The target is a DUF2479 domain-containing protein from Bacillaceae, and the chain used here may be just one domain of it. Its binding site spans several β-strands and their adjoining loops, with hydrophobic side chains interspersed among charged ones.

Target sequence: MSEIKAGDNGTVLELLIRDKGAIVPLNGAIVDAVIKNGARRFVKQAVRIVDPANGICETLLTREDLANSGRYQIQGVVKYPSDGDKDFASDVVYFQVGYRI

The binder was a nanobody, with this starting sequence: EVQLVESGGGLVQPGGSLRLSCAASGVTSSTNVMGWFRQAPGKGREFVATHYLFGGSARTNYADSVKGRFTISRDNAGNSVYLQMNSLRAEDTAVYYCLFAEYNERPGEGSKYYWGQGTQVTVSS

Folding the sequences together gives this model.
């Protein structure tokens, strides 16, 4: 378990996608990760699905993504192209980004 | 704007093979997802396979109903996707649609995806 620090580059963030506590299967899904840090909001688009049956995906966080220390929120927006334009937002998960000395 | 052209559909006997192709034009990102979905008459579209391309790295996912029989792949340039379909069964009969999804260059927006017009696959005993 490693601690993420502000300014880190190339951190792989693994997400377990849940909705109301239940694992969301990602078979055939397109997932965007919406990330918020204070007033700053950004999106990691079309994240890589690692284990669809178990709701696991991952994204790469850049130095720009991790520019600030503090509490980050992350939420998956899950689309199933089989279901037209419908999507839903997953449960919000939090992670901390520490200071650089 | 991305445009997709599928080809390779046709009529085949059970147990036979077909290879579908989908060419994408207007691609602006080397990080994208291409895949195949299918729709039988009177049913919704269902997932078949996806190929995630992250630069020089790739990952594939398959529907359980086709696993071990179908293989998704890309050309070297990454602008075309193929679906090798082996051991075909009557239940594989459907229109097969290519899907393309890529990073949207507007950071606050979600990904955008596109459909081809479809190619008919008929598995007839």
């Amino acid at each position: 378990m490693s601690e993420i620090k502000a300014g880190d580059n190339g951190t792989v963030l693994e997400l377990l996608i849940r909705d109301k506590g239940a694992i969301v299967p990602l078979n055939g899904a397109i997932v965007d990760a919406v990330i918020k840090n204070g007033a700053r909001r950004f999106v990691k688009q079309a994240v890589r699905i690692v284990d669809p049956a178990n709701g696991i995906c991952e994204t790469l966080l850049t130095r720009e993504d991790l520019a600030n220390s503090g509490r980050y929120q992350i939420q998956g927006v899950v689309k199933y192209p089989s279901d037209g334009d419908k999507d839903f937002a997953s449960d919000v998960v939090y992670f901390q980004v520490g200071y650089r000395i | 704007e991305v445009q997709l052209v599928e080809s390779g559909g046709g009529l085949v006997q059970p147990g036979g093979s077909l290879r579908l192709s989908c060419a994408a034009s207007g691609v602006t990102s080397s990080t994208n997802v291409m895949g195949w979905f299918r729709q039988a008459p009177g049913k919704g579209r269902e997932f078949v396979a996806t190929h995630y391309l992250f630069g020089g790295s790739a990952r594939t996912n398959y529907a359980d109903s086709v696993k071990g029989r179908f293989t998704i792949s890309r050309d070297n340039a990454g602008n075309s996707v193929y679906l090798q379909m082996n051991s075909l069964r009557a239940e594989d009969t459907a229109v097969y649609y290519c899907l393309f999804a890529e990073y949207n260059e507007r950071p606050g927006e979600g990904s955008k995806y596109y459909w081809g017009q479809g190619t008919q696959v008929t598995v007839s005993s």

Residues are numbered sequentially along each chain, without an antibody numbering scheme. All structures and binding changes were computed, and none was measured. Each variant was built on the best design so far, the baseline, and compared with it.

With Tyr113Phe engineered into the binder's CDR3, the target was predicted to find it an essentially unchanged partner. The tyrosine had rested on target Pro81 and hydrogen-bonded to the backbone of Gly84. Phenylalanine gave up that bond but kept Pro81 and added contact with Ile30 and Lys79, so the hydroxyl appeared dispensable. The baseline kept its tyrosine.

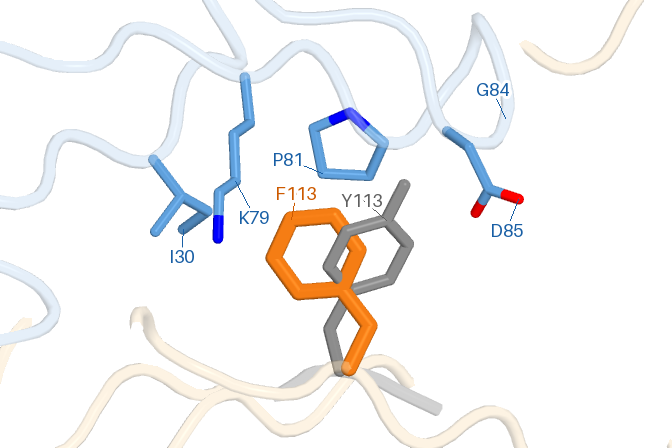
Tyr113Phe near target Ile30, Lys79, Pro81 and Gly84, with the old side chain gray, the new one orange and target residues blue. Throughout, dashed lines are the polar contacts of just the one model drawn; the text counts only contacts that most of the models share.

Applied together, Arg59Lys + Ser111Asn were predicted to be severely detrimental to binding. In CDR2, Arg59 had lain against target Arg48 and Val50, putting like charges close together, and lysine preserved that charge. In CDR3, Ser111 had made backbone hydrogen bonds to target Asp32 and Lys79, and another to Asp32 through its hydroxyl. The variant could not be placed reliably on the target, and the two mutations' effects could not be separated.

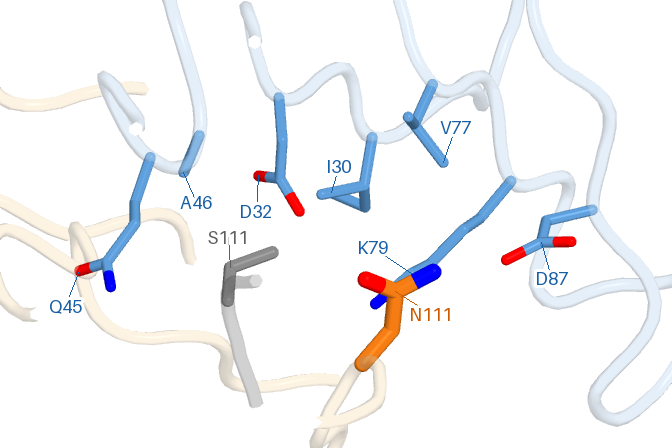
Ser111Asn near target Asp32, Gln45 and Lys79, with the variant superposed on the earlier design's pose.

Given Asn104Tyr + Tyr113Asn, both in CDR3, the variant was expected to fall far short of the baseline. Asn104 had formed a backbone hydrogen bond to target Gln45, while Tyr113 had covered Pro81. The pair added a bulky ring at one position and removed it from the other, but with no trustworthy complex to inspect, the cause remained open.

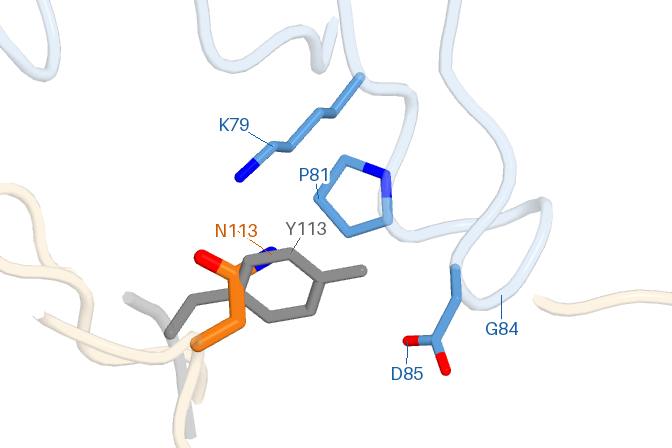
Tyr113Asn near target Lys79, Pro81 and Gly84, with the variant superposed on the earlier design's pose.

Predicted binding by the Arg59Asp + Ser111Val variant trailed that of the baseline. Aspartate might in principle have complemented target Arg48, but it offered little nonpolar surface to Val50, and valine lacked the hydroxyl that had engaged Asp32. The binding mode was uncertain, and either mutation could have been responsible.

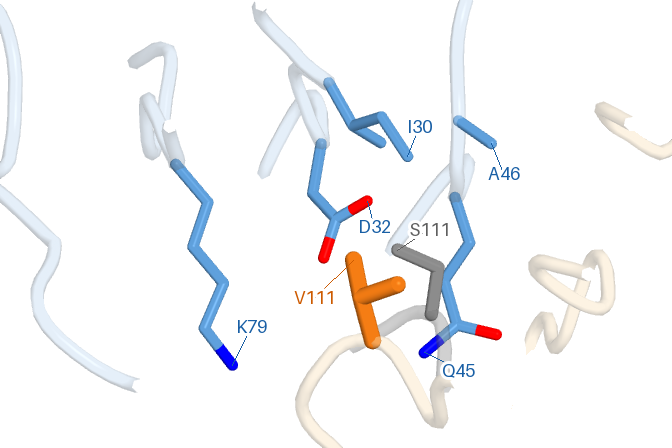
Ser111Val beside target Ile30, Asp32 and Lys79.

For Tyr113Ala, modelled binding deteriorated versus the baseline. No dependable pose emerged, but alanine removed both the ring that met target Pro81 and the hydroxyl that reached Gly84. Since phenylalanine had been tolerated, a methyl group was probably too little side chain here, at least in this background.

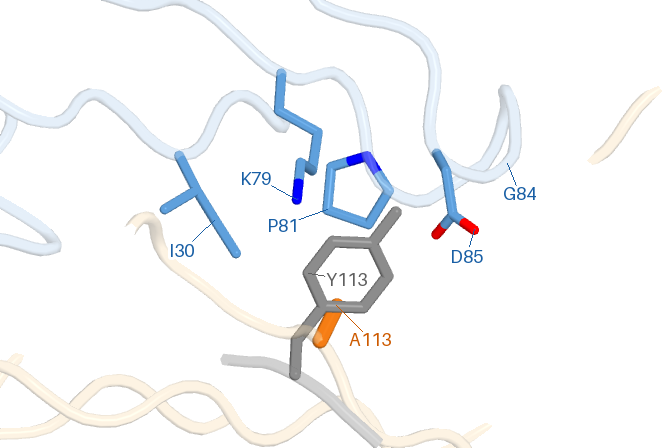
Tyr113Ala near target Lys79, Pro81 and Gly84.

With Tyr52Arg in CDR2, the binder was predicted to be a much looser partner. Tyr52 had hydrogen-bonded to the backbone of target Ala29 while its ring lay against Arg48 and Ile49. Arginine replaced that rigid, dual-purpose group with a flexible cation near the target's own arginine. Lost packing and repulsion were both plausible, though the complex was too uncertain to show either.

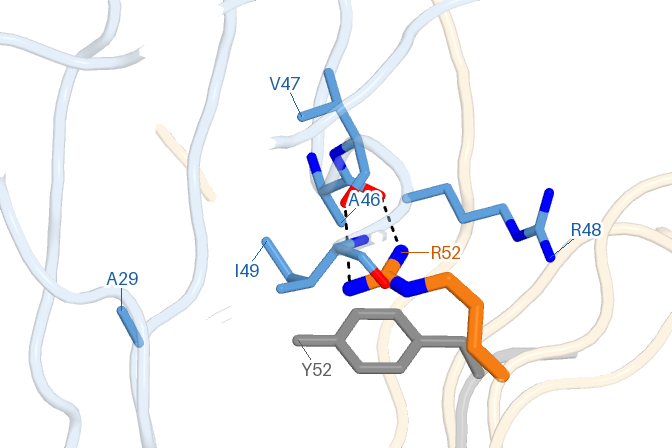
Tyr52Arg near target Ala29, Arg48 and Ile49.

Arg59Leu was predicted to be beneficial for binding, and it became the new baseline. Leucine kept the contacts with target Arg48 and Val50 while removing the positive charge beside Arg48. The useful part of the binder's arginine had apparently been its aliphatic stem, and leucine supplied similar surface without the repulsion.

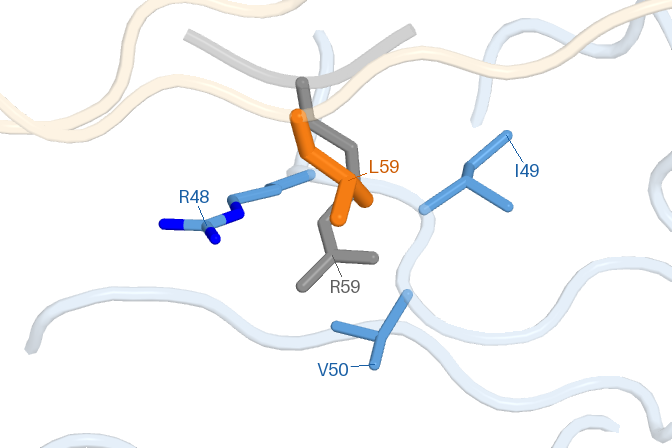
Arg59Leu against target Arg48, Ile49 and Val50.

The Ser111Ala variant was expected to fall well below this baseline, in which Ser111 hydrogen-bonded to target Asp32, Lys79 and the backbone of Ala46. Removing just the hydroxyl left no convincing pose, which suggested that it helped anchor CDR3. The serine's loss may also have contributed to the earlier declines with asparagine and valine.

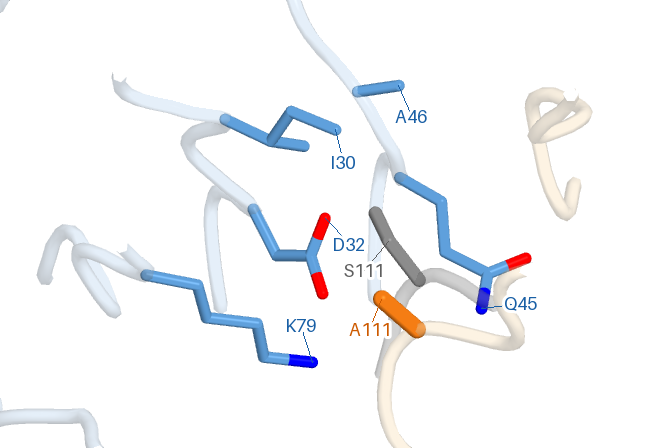
Ser111Ala near target Asp32, Ala46 and Lys79.

Computed binding by Val33Ile + Leu59Ile resembled that of the baseline, and neither mutation was kept. In CDR1, Val33 had only grazed target Ile30 and Ala46, and isoleucine sat more firmly against them. Ile59 met Arg48 and Val50 as leucine had. Both aliphatic swaps seemed tolerated, although opposing effects could have cancelled.

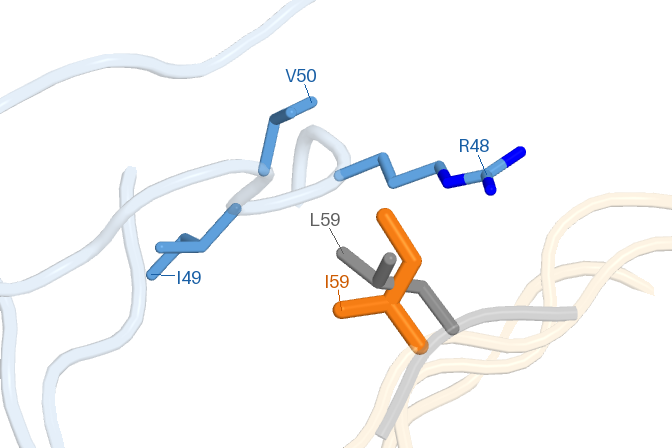
Leu59Ile against target Arg48, Ile49 and Val50.

With Tyr103Pro in CDR3, predicted binding declined. The tyrosine had lain along target Lys44 and Gln45, whereas proline reached only Gln45. New contacts from binder Ala101 to target Ile30 and from Ser111 to Ala46 did not compensate. The ring's cover over the lysine may have been missed, or proline may have constrained the loop unfavorably.

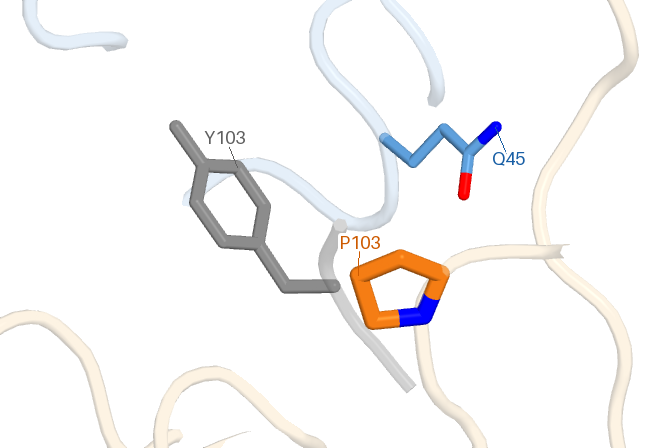
Tyr103Pro beside target Gln45, with the old binder superposed on the new pose.

Once Glu109Gln was introduced into CDR3, the target was predicted to find the binder a looser partner. The backbone hydrogen bond from Glu109 to target Gln45 disappeared, and glutamine merely brushed Val43. The contacts did not explain why neutralizing a side chain should break a backbone bond, though the charge may have helped position the loop.

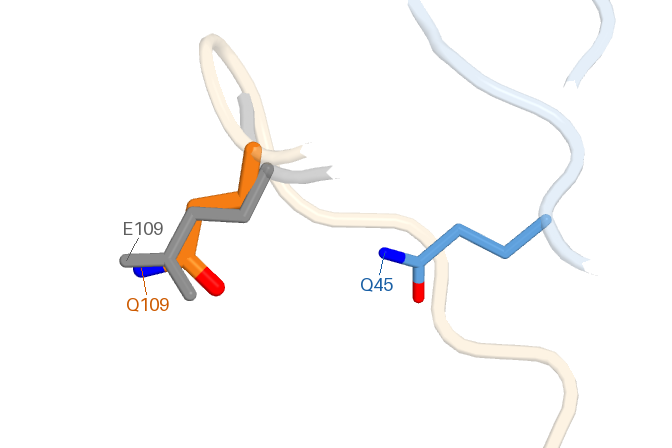
Glu109Gln beside target Gln45.

In combination, Val33Ile + Gly110Pro were predicted to be detrimental. Ile33 made only glancing contact with target Ile30 and Ala46, like the valine, and Pro110 in CDR3 retained glycine's backbone hydrogen bond to Gln45. The contacts therefore offered no explanation. Proline's restricted backbone was a reasonable suspect, but it was not tested alone.

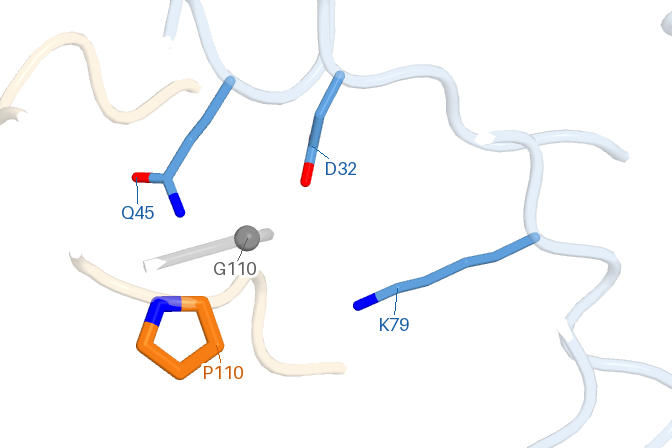
Gly110Pro near target Asp32, Gln45 and Lys79.

Given Thr50Leu + Phe54Met, both in CDR2, the variant was expected to surpass the baseline, and both mutations were carried forward. Thr50 had made no consistent contact, while leucine reached target Gly28. Phe54 had rested on Arg48 and Leu60, and methionine extended that contact to Glu58 and Thr59. Binder Ser57 also gained a backbone hydrogen bond to Arg48. The flexible methionine plausibly followed the surface better than a rigid ring, but the gain belonged to the pair.

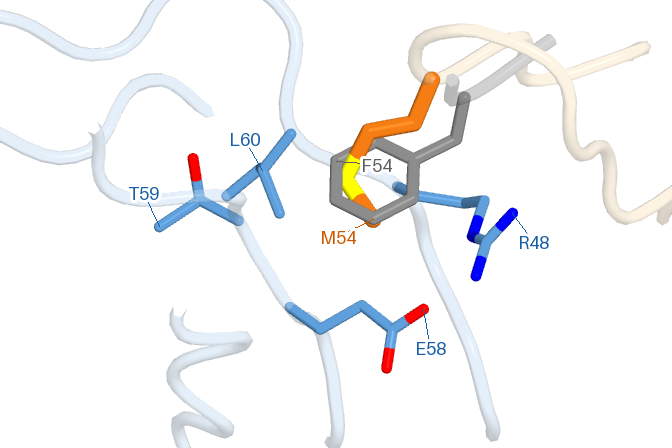
Phe54Met against target Arg48, Glu58, Thr59 and Leu60.

Modelled binding by the Gly55Tyr variant was much like the baseline's. This CDR2 glycine had no stable contact, and even tyrosine only skimmed target Leu60. The position seemed too peripheral for extra bulk to matter, and glycine stayed.

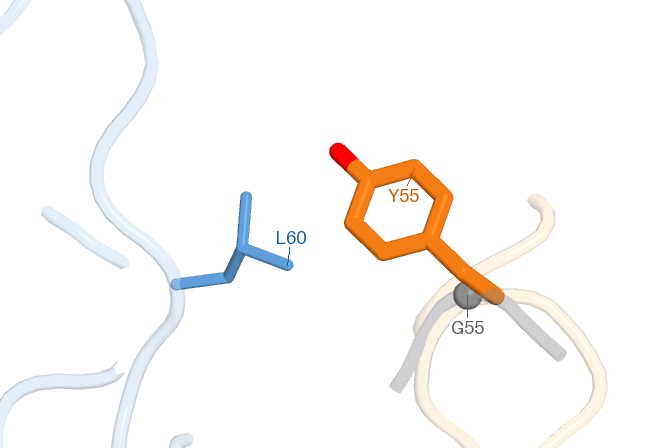
Gly55Tyr near target Leu60.

For Met54Asn, computed binding weakened. The shorter, polar asparagine kept target Arg48 but lost Glu58, Thr59 and Leu60, and the backbone hydrogen bond from binder Ser57 to Arg48 went too. Position 54 appeared to need nonpolar reach, perhaps partly to hold the neighboring stretch of CDR2 in place.

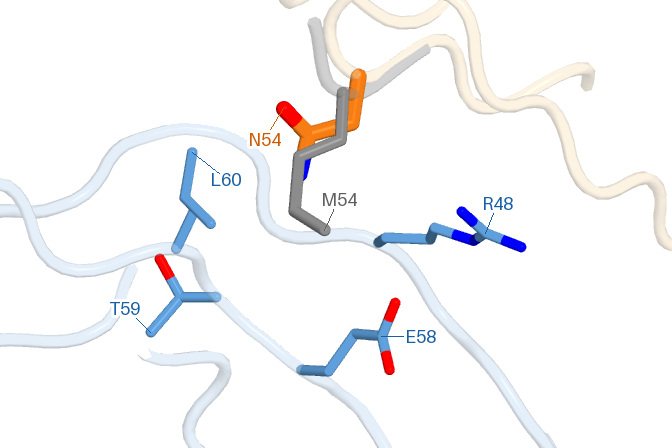
Met54Asn near target Arg48, Glu58, Thr59 and Leu60.

Carrying Leu59Tyr + Gly108Ile, the binder was predicted to be a looser partner. Tyr59 still met target Arg48 but no longer Val50, and Ile108 in CDR3 lost glycine's backbone hydrogen bond to Arg41. Binder Met54 also left Glu58, and Ser57 lost its hydrogen bonds to Arg48. Added bulk may have unsettled both loops, so neither mutation could be singled out.

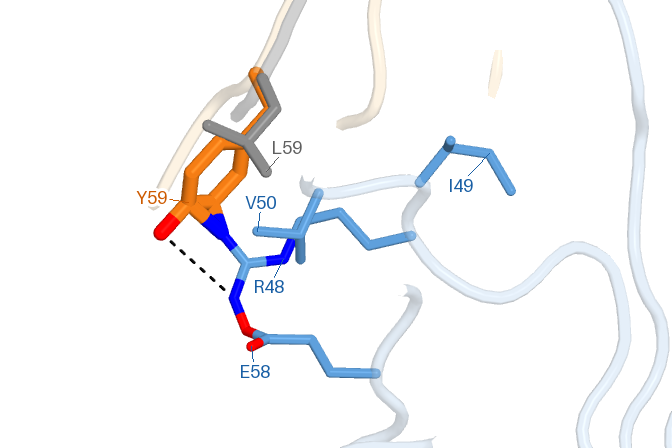
Leu59Tyr near target Arg48, Val50 and Glu58.

Gly110Met was predicted to benefit binding and joined the baseline. Glycine had offered only a backbone hydrogen bond to target Gln45. In place of that bond, methionine packed against Asp32, Val34, Val43 and Val77. The gain probably came from covering this valine-rich patch with a long, adaptable nonpolar side chain, whose reach neither glycine nor proline could match.

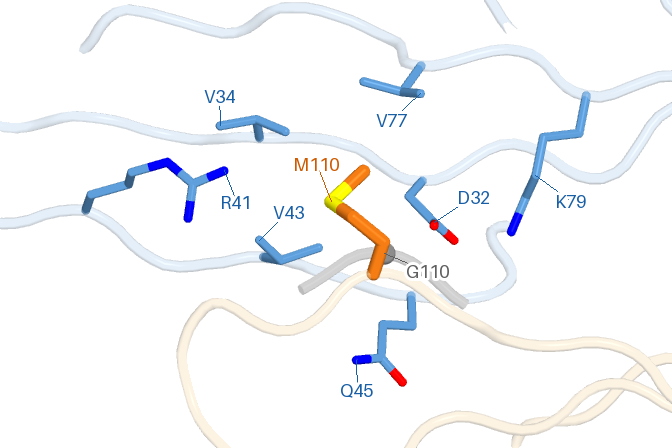
Gly110Met against target Asp32, Val34, Val43 and Val77.

With Tyr113Asn alone, the variant was expected to roughly equal the baseline, and it was not adopted. Asparagine lost the hydrogen bond to target Gly84 and only lightly touched Ile30, Lys79 and Pro81. Elsewhere, binder Val33 gained contact with Ala46, and Tyr103 traded its packing on Lys44 for a backbone hydrogen bond to Gln45. A ring at 113 was thus not essential here. The improved interface may have depended on it less, or Asn104Tyr may have driven the earlier paired loss.

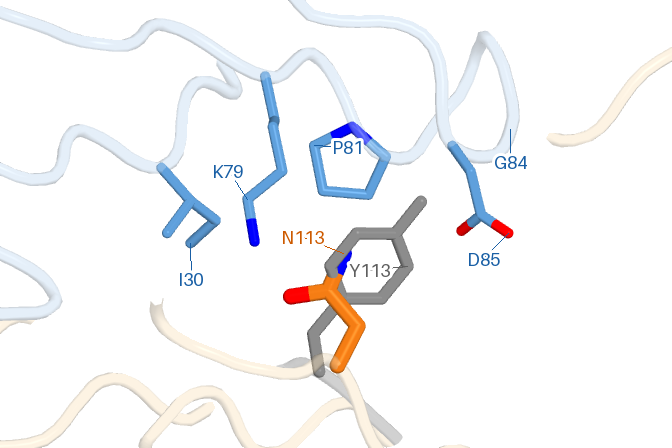
Tyr113Asn near target Ile30, Lys79, Pro81 and Gly84.

Predicted binding by the Leu99Phe variant lagged behind the baseline. At the base of CDR3, leucine had contacted target Pro81. Phenylalanine added Ile30, and binder Tyr113 gained Ile30 and Lys79. However, framework Arg45 and Phe47 lost their backbone hydrogen bonds to target Ser82, and Tyr103 lost Lys44. The larger ring seemed to gain local contact by displacing other parts of the interface.

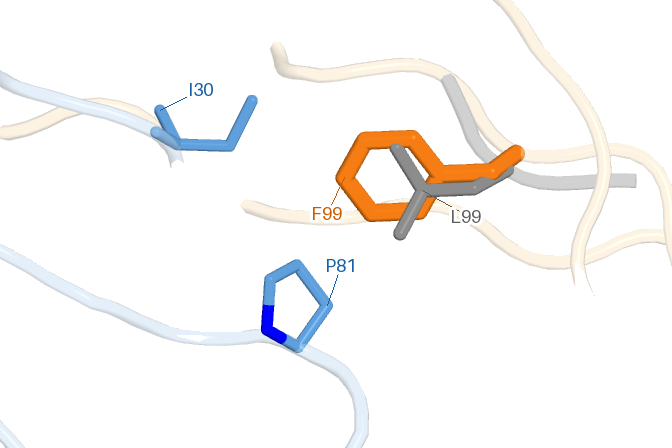
Leu99Phe against target Ile30 and Pro81.

The best design overall carried Thr50Leu + Phe54Met + Arg59Leu + Gly110Met. It was predicted to bind far better than the starting nanobody, with a confidently modelled interface.

Final sequence: EVQLVESGGGLVQPGGSLRLSCAASGVTSSTNVMGWFRQAPGKGREFVALHYLMGGSALTNYADSVKGRFTISRDNAGNSVYLQMNSLRAEDTAVYYCLFAEYNERPGEMSKYYWGQGTQVTVSS

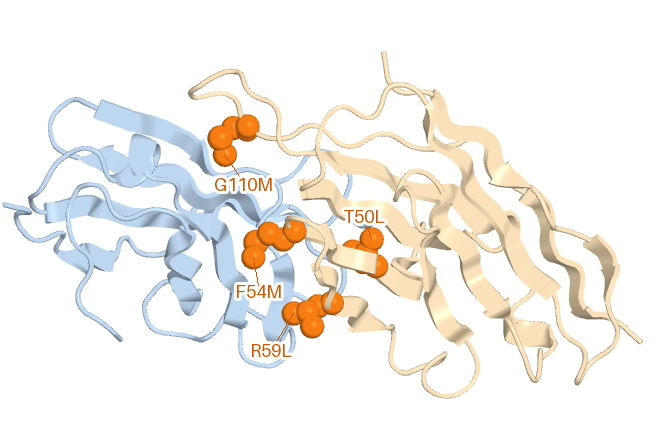
The final complex, with the target pale blue, the binder pale orange and side chains that differ from the start shown as orange spheres.

For this target, the predictions favored nonpolar side chains fitted around a preserved hydrogen-bond network. Around target Arg48, they favored Tyr52, an uncharged aliphatic residue at binder position 59 and a long nonpolar one at 54, with Met54 adopted alongside Leu50. In CDR3, they favored methionine at 110 over the target's valines and the small hydroxyl of Ser111 at Asp32 and Lys79, supported by Tyr103 and Glu109 near Gln45. Target Pro81 was covered by Leu99, Tyr113 and framework Phe37 and Trp115, with position 113 tolerating some substitutions. The predictions argued against arginine beside target Arg48, removing the Ser111 hydroxyl, proline at 103, neutralizing Glu109, a short polar residue at 54 or alanine at 113, and bulk at 99 that cost the framework its bonds to target Ser82.